# Substitutions in a nanobody against an Actinomyces oxidoreductase

The nanobody covered a surface of an Actinomyces oxidoreductase formed mainly by strands and adjoining loops, with hydrophobic and polar side chains intermixed. All structures, and all judgments of whether binding rose, fell or held, came from computation rather than measurement.

Target sequence: MPLVSWEPLRGSADALDPVAEALGGDPSKSLLVQETAELAAVAASLGKPTQLIWQRLRRGIYHEAILSVEGVITLSDGRSFTDPTSAANAAQAVTDADGWRVWRVGVHGAHLGDLRDDLADRSF

Starting nanobody: QVQLVESGGGLVQAGGSLRLSCAASGFIFRRAIMHWYRQAPGKEREWVAAIISGNDETHYADSVKGRFTISRDNAKNTVYLQMNSLKPEDTAVYYCNVNNIRPGYGIYSYWGQGTQVTVSS

Predicted complex (target, then binder):
Amino acid sequence: MPLVSWEPLRGSADALDPVAEALGGDPSKSLLVQETAELAAVAASLGKPTQLIWQRLRRGIYHEAILSVEGVITLSDGRSFTDPTSAANAAQAVTDADGWRVWRVGVHGAHLGDLRDDLADRSF
Amino acid sequence: QVQLVESGGGLVQAGGSLRLSCAASGFIFRRAIMHWYRQAPGKEREWVAAIISGNDETHYADSVKGRFTISRDNAKNTVYLQMNSLKPEDTAVYYCNVNNIRPGYGIYSYWGQGTQVTVSS
Repeated sequence: MPLVSWEPLRGSADALDPVAEALGGDPSKSLLVQETAELAAVAASLGKPTQLIWQRLRRGIYHEAILSVEGVITLSDGRSFTDPTSAANAAQAVTDADGWRVWRVGVHGAHLGDLRDDLADRSF
Repeated sequence: QVQLVESGGGLVQAGGSLRLSCAASGFIFRRAIMHWYRQAPGKEREWVAAIISGNDETHYADSVKGRFTISRDNAKNTVYLQMNSLKPEDTAVYYCNVNNIRPGYGIYSYWGQGTQVTVSS
């Protein structure tokens, strides 16, 4: 029985990372591709379009998006992204957001990073 | 002040159609994600469909995909839910929903009063 036919293996970005080689050996680009694969895995495990919420009341931050089953985050203004950090940076017009920590599944749900980590644990 | 008013519910036989409307005000409609939810007696409220107002991208729960269509009219600040091939299982109160910041409370979910849809055999 196939477990997950397209689920990426977690590996070091420093060695034997074929995505880093394809992107000219830049570890930042390899991490982005890894985030893209991880988001796709989370989206597939959710199995349905899922609301994402980012809020920080003290800082006046509020953003809503939809995560598709295919792993695409679309912001309320229509811009689309395939990794959580690019979506977060665009939503707040910043360069240093951590998309895995800021996006929650629904108003009361888990952070995307928790879902990613749960999938990694189940693979062991 | 965010205000949502649903209309268009009613009694219909299985296989029939209804079109729900949600008149919206008090927020920037073009930059919102508008949702339809439904709640059947004794069940939790369930998400049905969403439209991303910035680009008209639509998303549906599996249970309604292919039968229901969400749409909007920016000129009227109105969201629609066209419901075709209705089944008794679609019987519920249907709610329009939008989320926005509420000072002092964080994200607040705004809901209309709901409109009853009843599908008979």

Residues were numbered sequentially along each chain, not by an antibody scheme. Each candidate was made from, and compared with, the best design so far, called the template. All substitutions were in the binder.

Candidate 1. With isoleucine 52 to threonine and glycine 104 to proline, the predicted binding outlook was strongly negative. Ile52 in CDR2 had rested against target Ile66, Thr74 and Ser76, while Gly104 in CDR3 only grazed target Leu57. The candidate could not be placed reliably, perhaps because threonine offered less hydrophobic surface or proline constrained the loop.

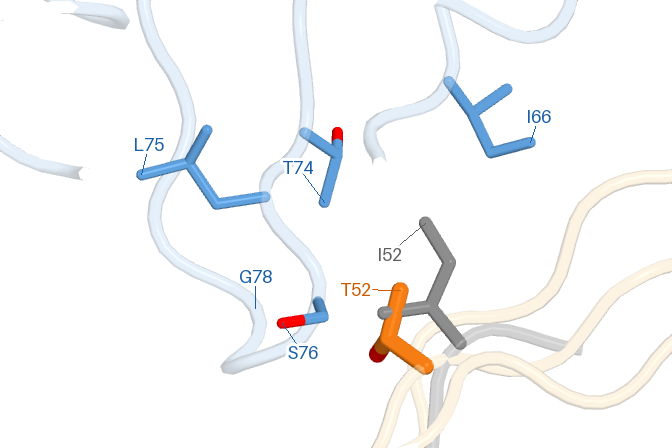
Isoleucine 52 to threonine near target Ile66, Thr74 and Ser76, with the old side chain gray, the new one orange and target residues blue. Throughout, dashed lines are the polar contacts of just the one model drawn; only those that persist from model to model count as bonds in the text.

Candidate 2. After glycine 54 to asparagine, glycine 104 to arginine and glycine 106 to lysine, affinity was expected to fall sharply. Gly54 had shared a backbone hydrogen bond with target Ser76, and the two CDR3 glycines lay at the fringe. No dependable complex emerged. Losing three glycines may have disturbed the loop shapes.

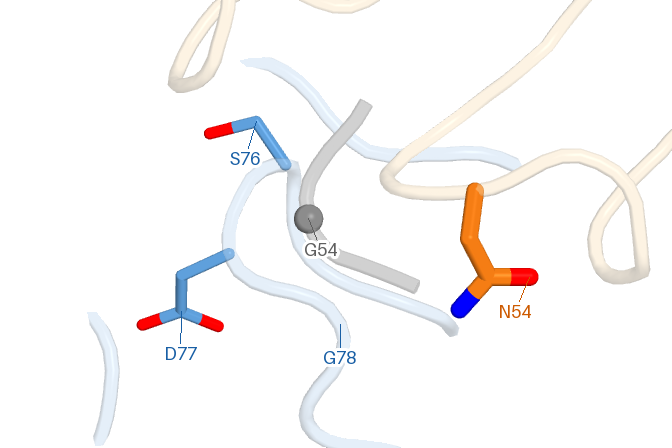
Glycine 54 to asparagine, overlaid on the template's pose near target Ser76, Asp77 and Gly78.

Candidate 3. Modelled binding after isoleucine 52 to phenylalanine and tyrosine 105 to glycine was much reduced, and the binding mode became uncertain. An aromatic ring may have crowded the space Ile52 filled, although Tyr105, which had brushed target Leu57, could also have mattered.

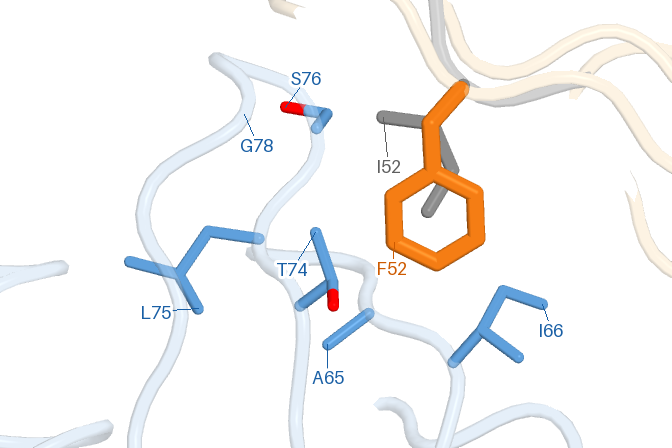
Isoleucine 52 to phenylalanine, overlaid on the template's pose near target Ile66, Thr74 and Ser76.

Candidate 4. With glutamate 57 to tyrosine and histidine 59 to tyrosine, both in CDR2, the predicted outlook was positive. Tyr59 kept the histidine's packing against target Pro49 and Ile66 and added a hydrogen bond to target Thr74, previously supplied by Glu57. Tyr57 only skimmed target Thr74 and Ser80. Combining packing and hydrogen bonding in one side chain plausibly helped, though neither substitution was tested alone. This candidate became the template.

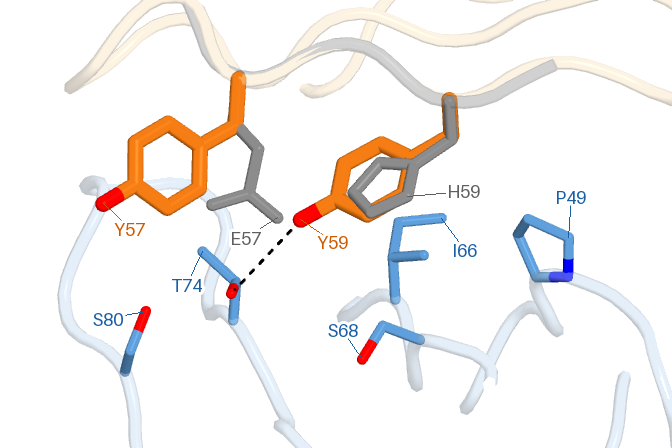
Glutamate 57 and histidine 59 to tyrosine near target Pro49, Ile66, Thr74 and Ser80.

Candidate 5. Following arginine 31 to asparagine and isoleucine 33 to lysine in CDR1, computed affinity dropped steeply, with no credible placement. Arg31 had bonded to target Ser76 through its backbone, which asparagine could in principle also do. Ile33 had nestled against target Glu64, Ala65, Ile66 and Ser76, so burying a charge there was the likelier difficulty.

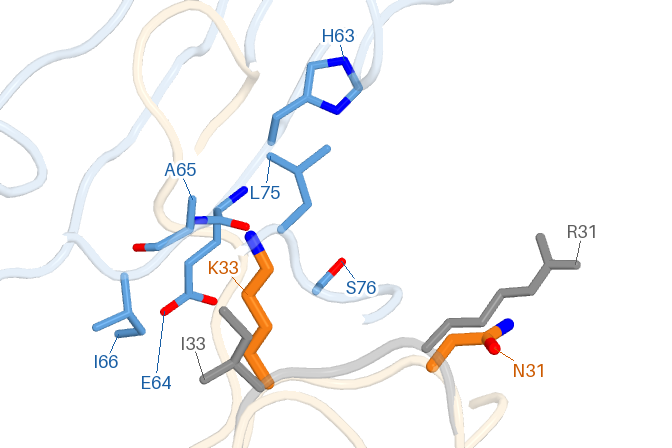
Isoleucine 33 to lysine and arginine 31 to asparagine, overlaid on the template's pose near target Glu64, Ile66 and Ser76.

Candidate 6. Binding after glycine 54 to serine, tyrosine 59 to valine and isoleucine 107 to alanine was predicted to be far weaker. The complex was left unresolved. Valine lacked the ring and hydroxyl of Tyr59, and alanine shortened a side chain that had leaned on target Gln55 and Tyr62, so the losses may have compounded.

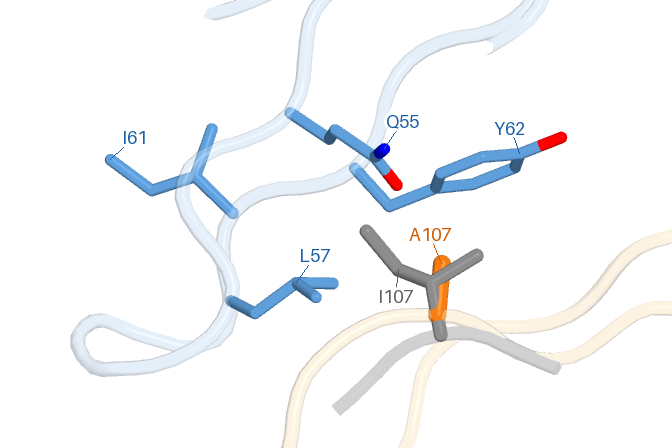
Isoleucine 107 to alanine, overlaid on the template's pose near target Gln55, Leu57 and Tyr62.

Candidate 7. For arginine 31 to tyrosine and tyrosine 59 to phenylalanine, the computed outlook was very poor, and the orientation on the target was unclear. Phenylalanine kept a ring but could not hydrogen-bond to target Thr74. That suggested a role for the hydroxyl, although replacing Arg31 might equally have been responsible.

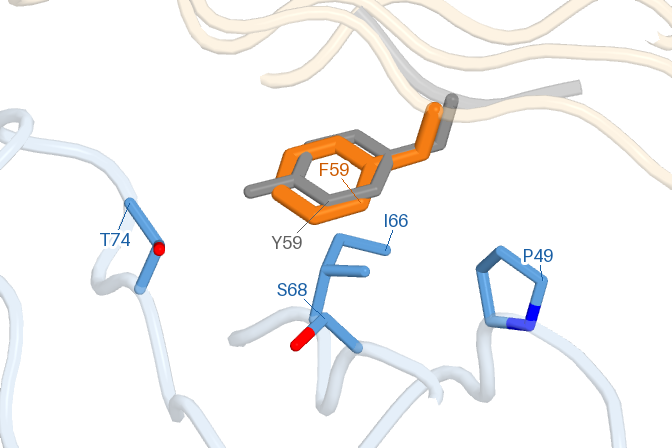
Tyrosine 59 to phenylalanine near target Pro49, Ile66 and Thr74.

Candidate 8. With isoleucine 33 to leucine, serine 53 to leucine and glycine 54 to alanine, affinity was expected to decrease greatly. No trustworthy structure resulted. Ser53 had made no persistent contact, and Gly54 only a marginal one in this template. Leucine's different branching may have fitted poorly at position 33.

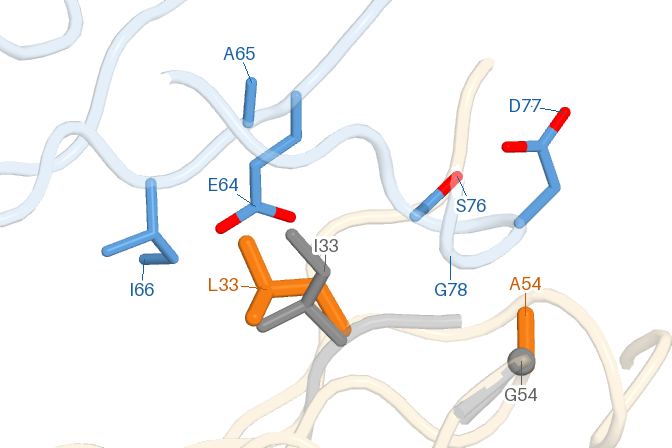
Isoleucine 33 to leucine and glycine 54 to alanine, overlaid on the template's pose near target Glu64, Ile66 and Ser76.

Candidate 9. Predicted binding after glycine 54 to alanine and asparagine 100 to aspartate was about unchanged, and the template was retained. Ala54 lost the glycine's faint contact with target Ser76 and Asp77, while Asp100 grazed target Tyr62 as asparagine had. This tolerance suggested that the leucines, rather than Ala54, had troubled candidate 8.

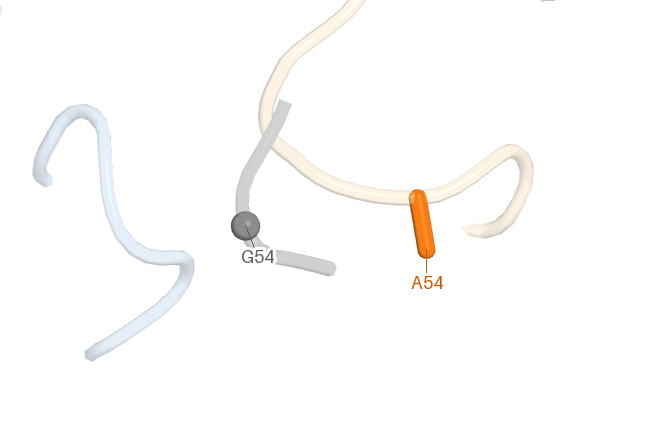
Glycine 54 to alanine, with the old binder overlaid on the new pose and no target residue close enough to draw.

Candidate 10. For tyrosine 57 to arginine, asparagine 99 to tyrosine and isoleucine 107 to lysine, the modelled outlook was strongly negative. Arg57 bonded to target Ser80. Tyr99 lay against target Ile53, Glu64 and Val107, exchanging the asparagine's hydrogen bond to target Glu64 for one to target Gln55, which binder Tyr108 now also met. Lys107 abandoned the isoleucine's contacts. The new interactions apparently did not offset those lost.

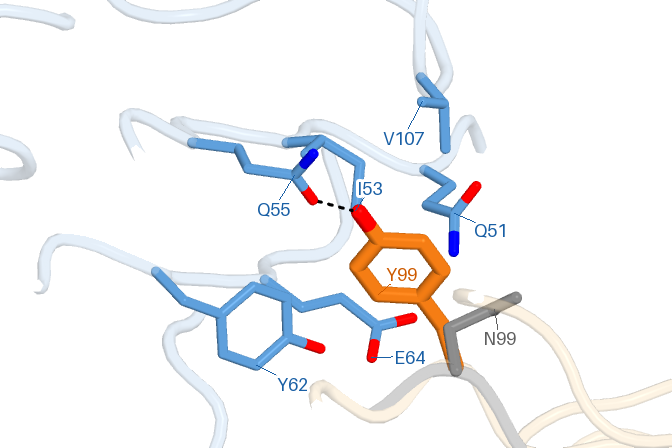
Asparagine 99 to tyrosine, with the old binder overlaid on the new pose near target Ile53, Gln55 and Glu64.

Candidate 11. After isoleucine 33 to valine and isoleucine 107 to threonine, predicted affinity fell heavily, and the binder had no well-defined position. Both substitutions kept a branched side chain but shrank it, possibly loosening the fit against target Ile66 and Tyr62, respectively.

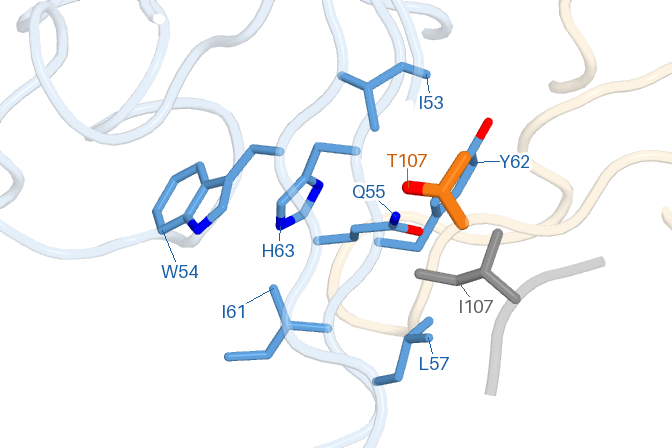
Isoleucine 107 to threonine, overlaid on the template's pose near target Gln55, Leu57 and Tyr62.

Candidate 12. Computed binding after alanine 32 to asparagine, alanine 50 to serine and glycine 104 to glutamate was improved. The direct contacts did not explain this: positions 32 and 50 still only brushed target Ser76 and Ile66, and position 104 had no lasting contact. Elsewhere, Arg31 gained packing against target Asp77, and Asn100 settled against target Tyr62 and bonded to its backbone, while Ile107 left target Gln55 and Tyr62. The benefit was probably indirect, through loop rearrangement. All three substitutions entered the template.

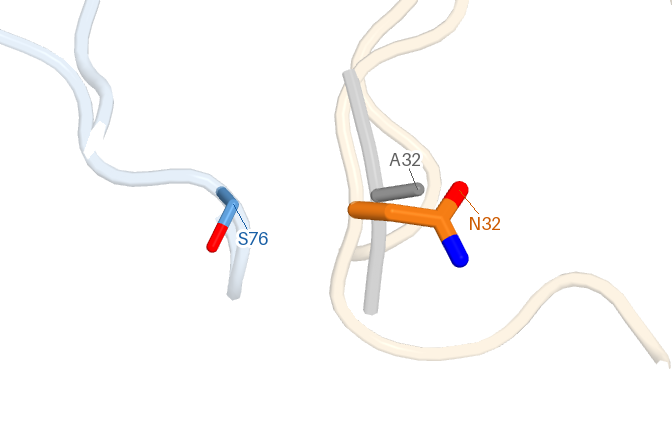
Alanine 32 to asparagine near target Ser76.

Candidate 13. With isoleucine 33 to glycine, glycine 54 to histidine and tyrosine 59 to arginine, the predicted outlook was very unfavorable, and no convincing complex formed. Ile33 lost its side chain, and a flexible cation replaced the Tyr59 ring. Histidine may also have crowded the backbone bond that Gly54 again made with target Ser76.

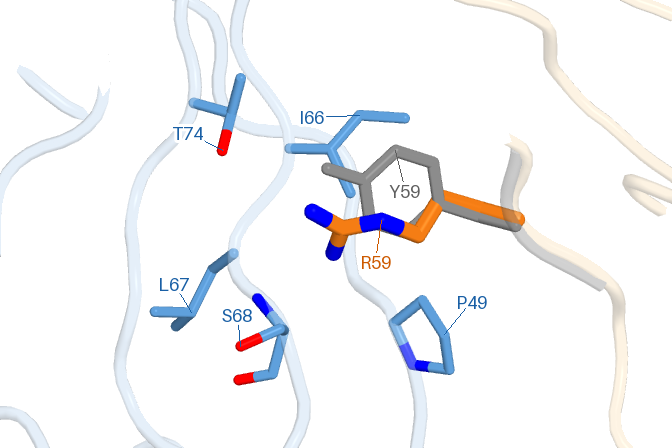
Tyrosine 59 to arginine, overlaid on the template's pose near target Pro49, Ile66 and Thr74.

Candidate 14. Following isoleucine 52 to leucine and asparagine 55 to glutamine, affinity was expected to decline sharply, and the placement was doubtful. Ile52 had contacted target Thr74 and Ser76, and Asn55 had bonded to the backbone of target Gly78. Both substitutions conserved chemistry, suggesting that shape or reach mattered here.

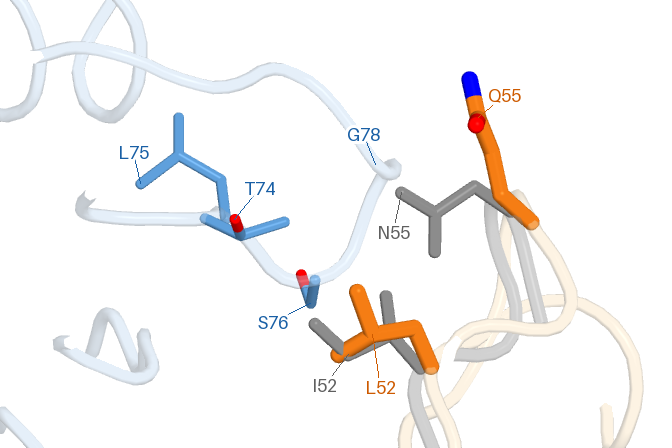
Isoleucine 52 to leucine and asparagine 55 to glutamine, overlaid on the template's pose near target Thr74, Ser76 and Gly78.

Candidate 15. Modelled binding after arginine 31 to tyrosine, asparagine 55 to histidine and tyrosine 108 to tryptophan was far weaker, without a settled arrangement. Position 31 lost its positive charge beside target Asp77. Bulkier groups may also have fitted badly where Asn55 met target Gly78 and Tyr108 met target Leu57 and Tyr62.

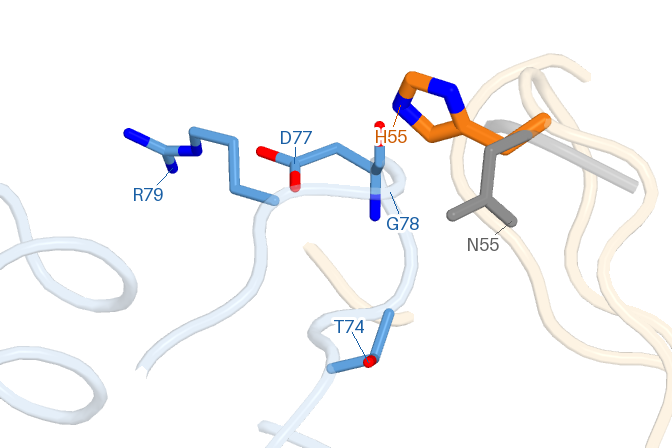
Asparagine 55 to histidine, overlaid on the template's pose near target Asp77, Gly78 and Arg79.

Candidate 16. For histidine 35 to lysine, asparagine 99 to histidine and tyrosine 108 to tryptophan, the computed outlook was strongly negative, with no reliable binding mode. His35 and Asn99 had both hydrogen-bonded to target Glu64. Lysine's complementary charge did not rescue the combination, perhaps because those bonds needed precise geometry or Trp108 was too large.

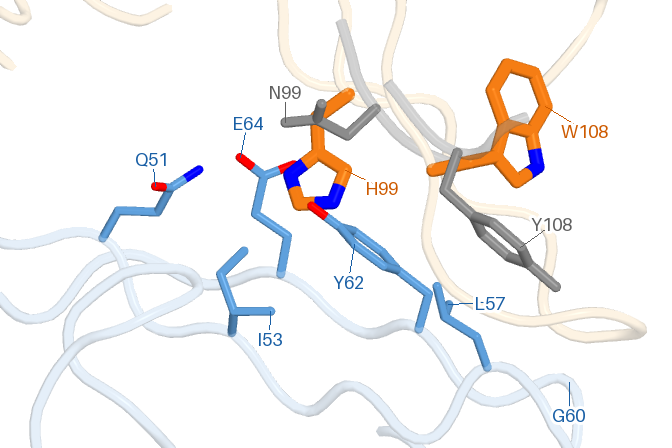
Asparagine 99 to histidine and tyrosine 108 to tryptophan, overlaid on the template's pose near target Leu57, Tyr62 and Glu64.

Candidate 17. With isoleucine 33 to valine and tyrosine 108 to aspartate, predicted affinity decreased greatly, and the complex was poorly defined. Valine probably left a gap against target residues 64 to 66, while aspartate put a charge where a ring had met target Leu57 and Tyr62.

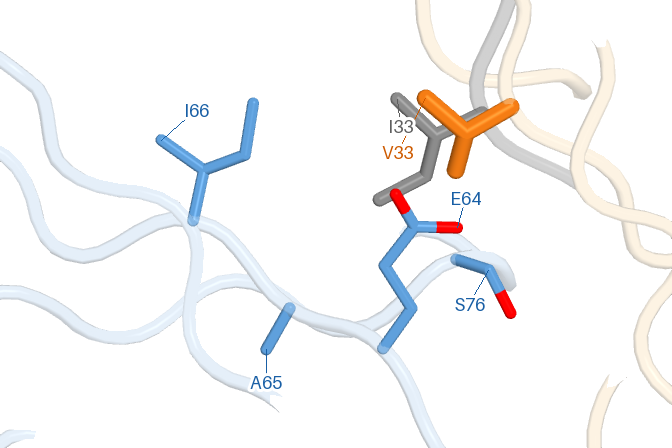
Isoleucine 33 to valine, overlaid on the template's pose near target Glu64, Ala65, Ile66 and Ser76.

## Final design

Candidate 12 was the best overall, carrying Asn32, Ser50, Tyr57, Tyr59 and Glu104. Its predicted binding was far better than that of the starting nanobody, and its interface was modelled with confidence.

Final sequence: QVQLVESGGGLVQAGGSLRLSCAASGFIFRRNIMHWYRQAPGKEREWVASIISGNDYTYYADSVKGRFTISRDNAKNTVYLQMNSLKPEDTAVYYCNVNNIRPEYGIYSYWGQGTQVTVSS

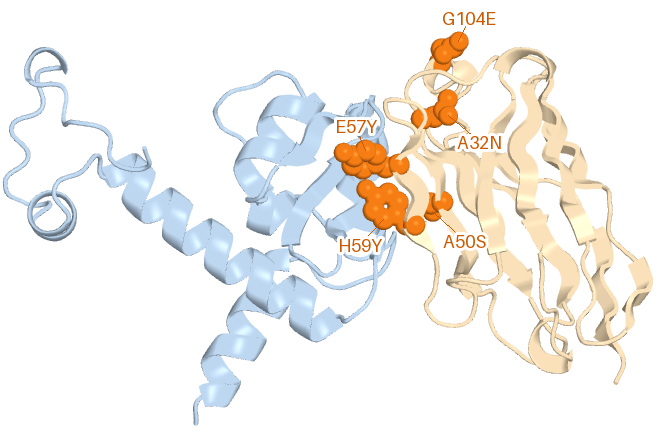
The final complex, with the target pale blue, the binder pale orange and side chains that differ from the start as orange spheres.

The predictions favored closely fitting hydrophobic groups on the target's strands: isoleucine at binder position 33 against Glu64 to Ile66 and Ser76, and at 52 against Thr74 and Ser76. They favored aromatic groups at the flanks, with binder Trp47 on target Pro49, Tyr59 spanning target Pro49 and Ile66 while bonding to Thr74, and Tyr108 on target Leu57 and Tyr62.

Compact polar side chains suited the hydrogen-bonding sites: binder His35 and Asn99 for target Glu64, Asn55 for the Gly78 backbone and Asn100 for the Tyr62 backbone. Binder Arg31 and Gly54 held target Ser76 through their backbones, with the arginine lying against Asp77, although alanine at 54 was tolerated in an earlier template.

The predictions argued against resizing or rebranching the isoleucines at 33 and 52, putting charges at the packed positions 33, 59 and 108, and enlarging the hydrogen-bonding residues. Because substitutions were always combined, each of these preferences remained an inference.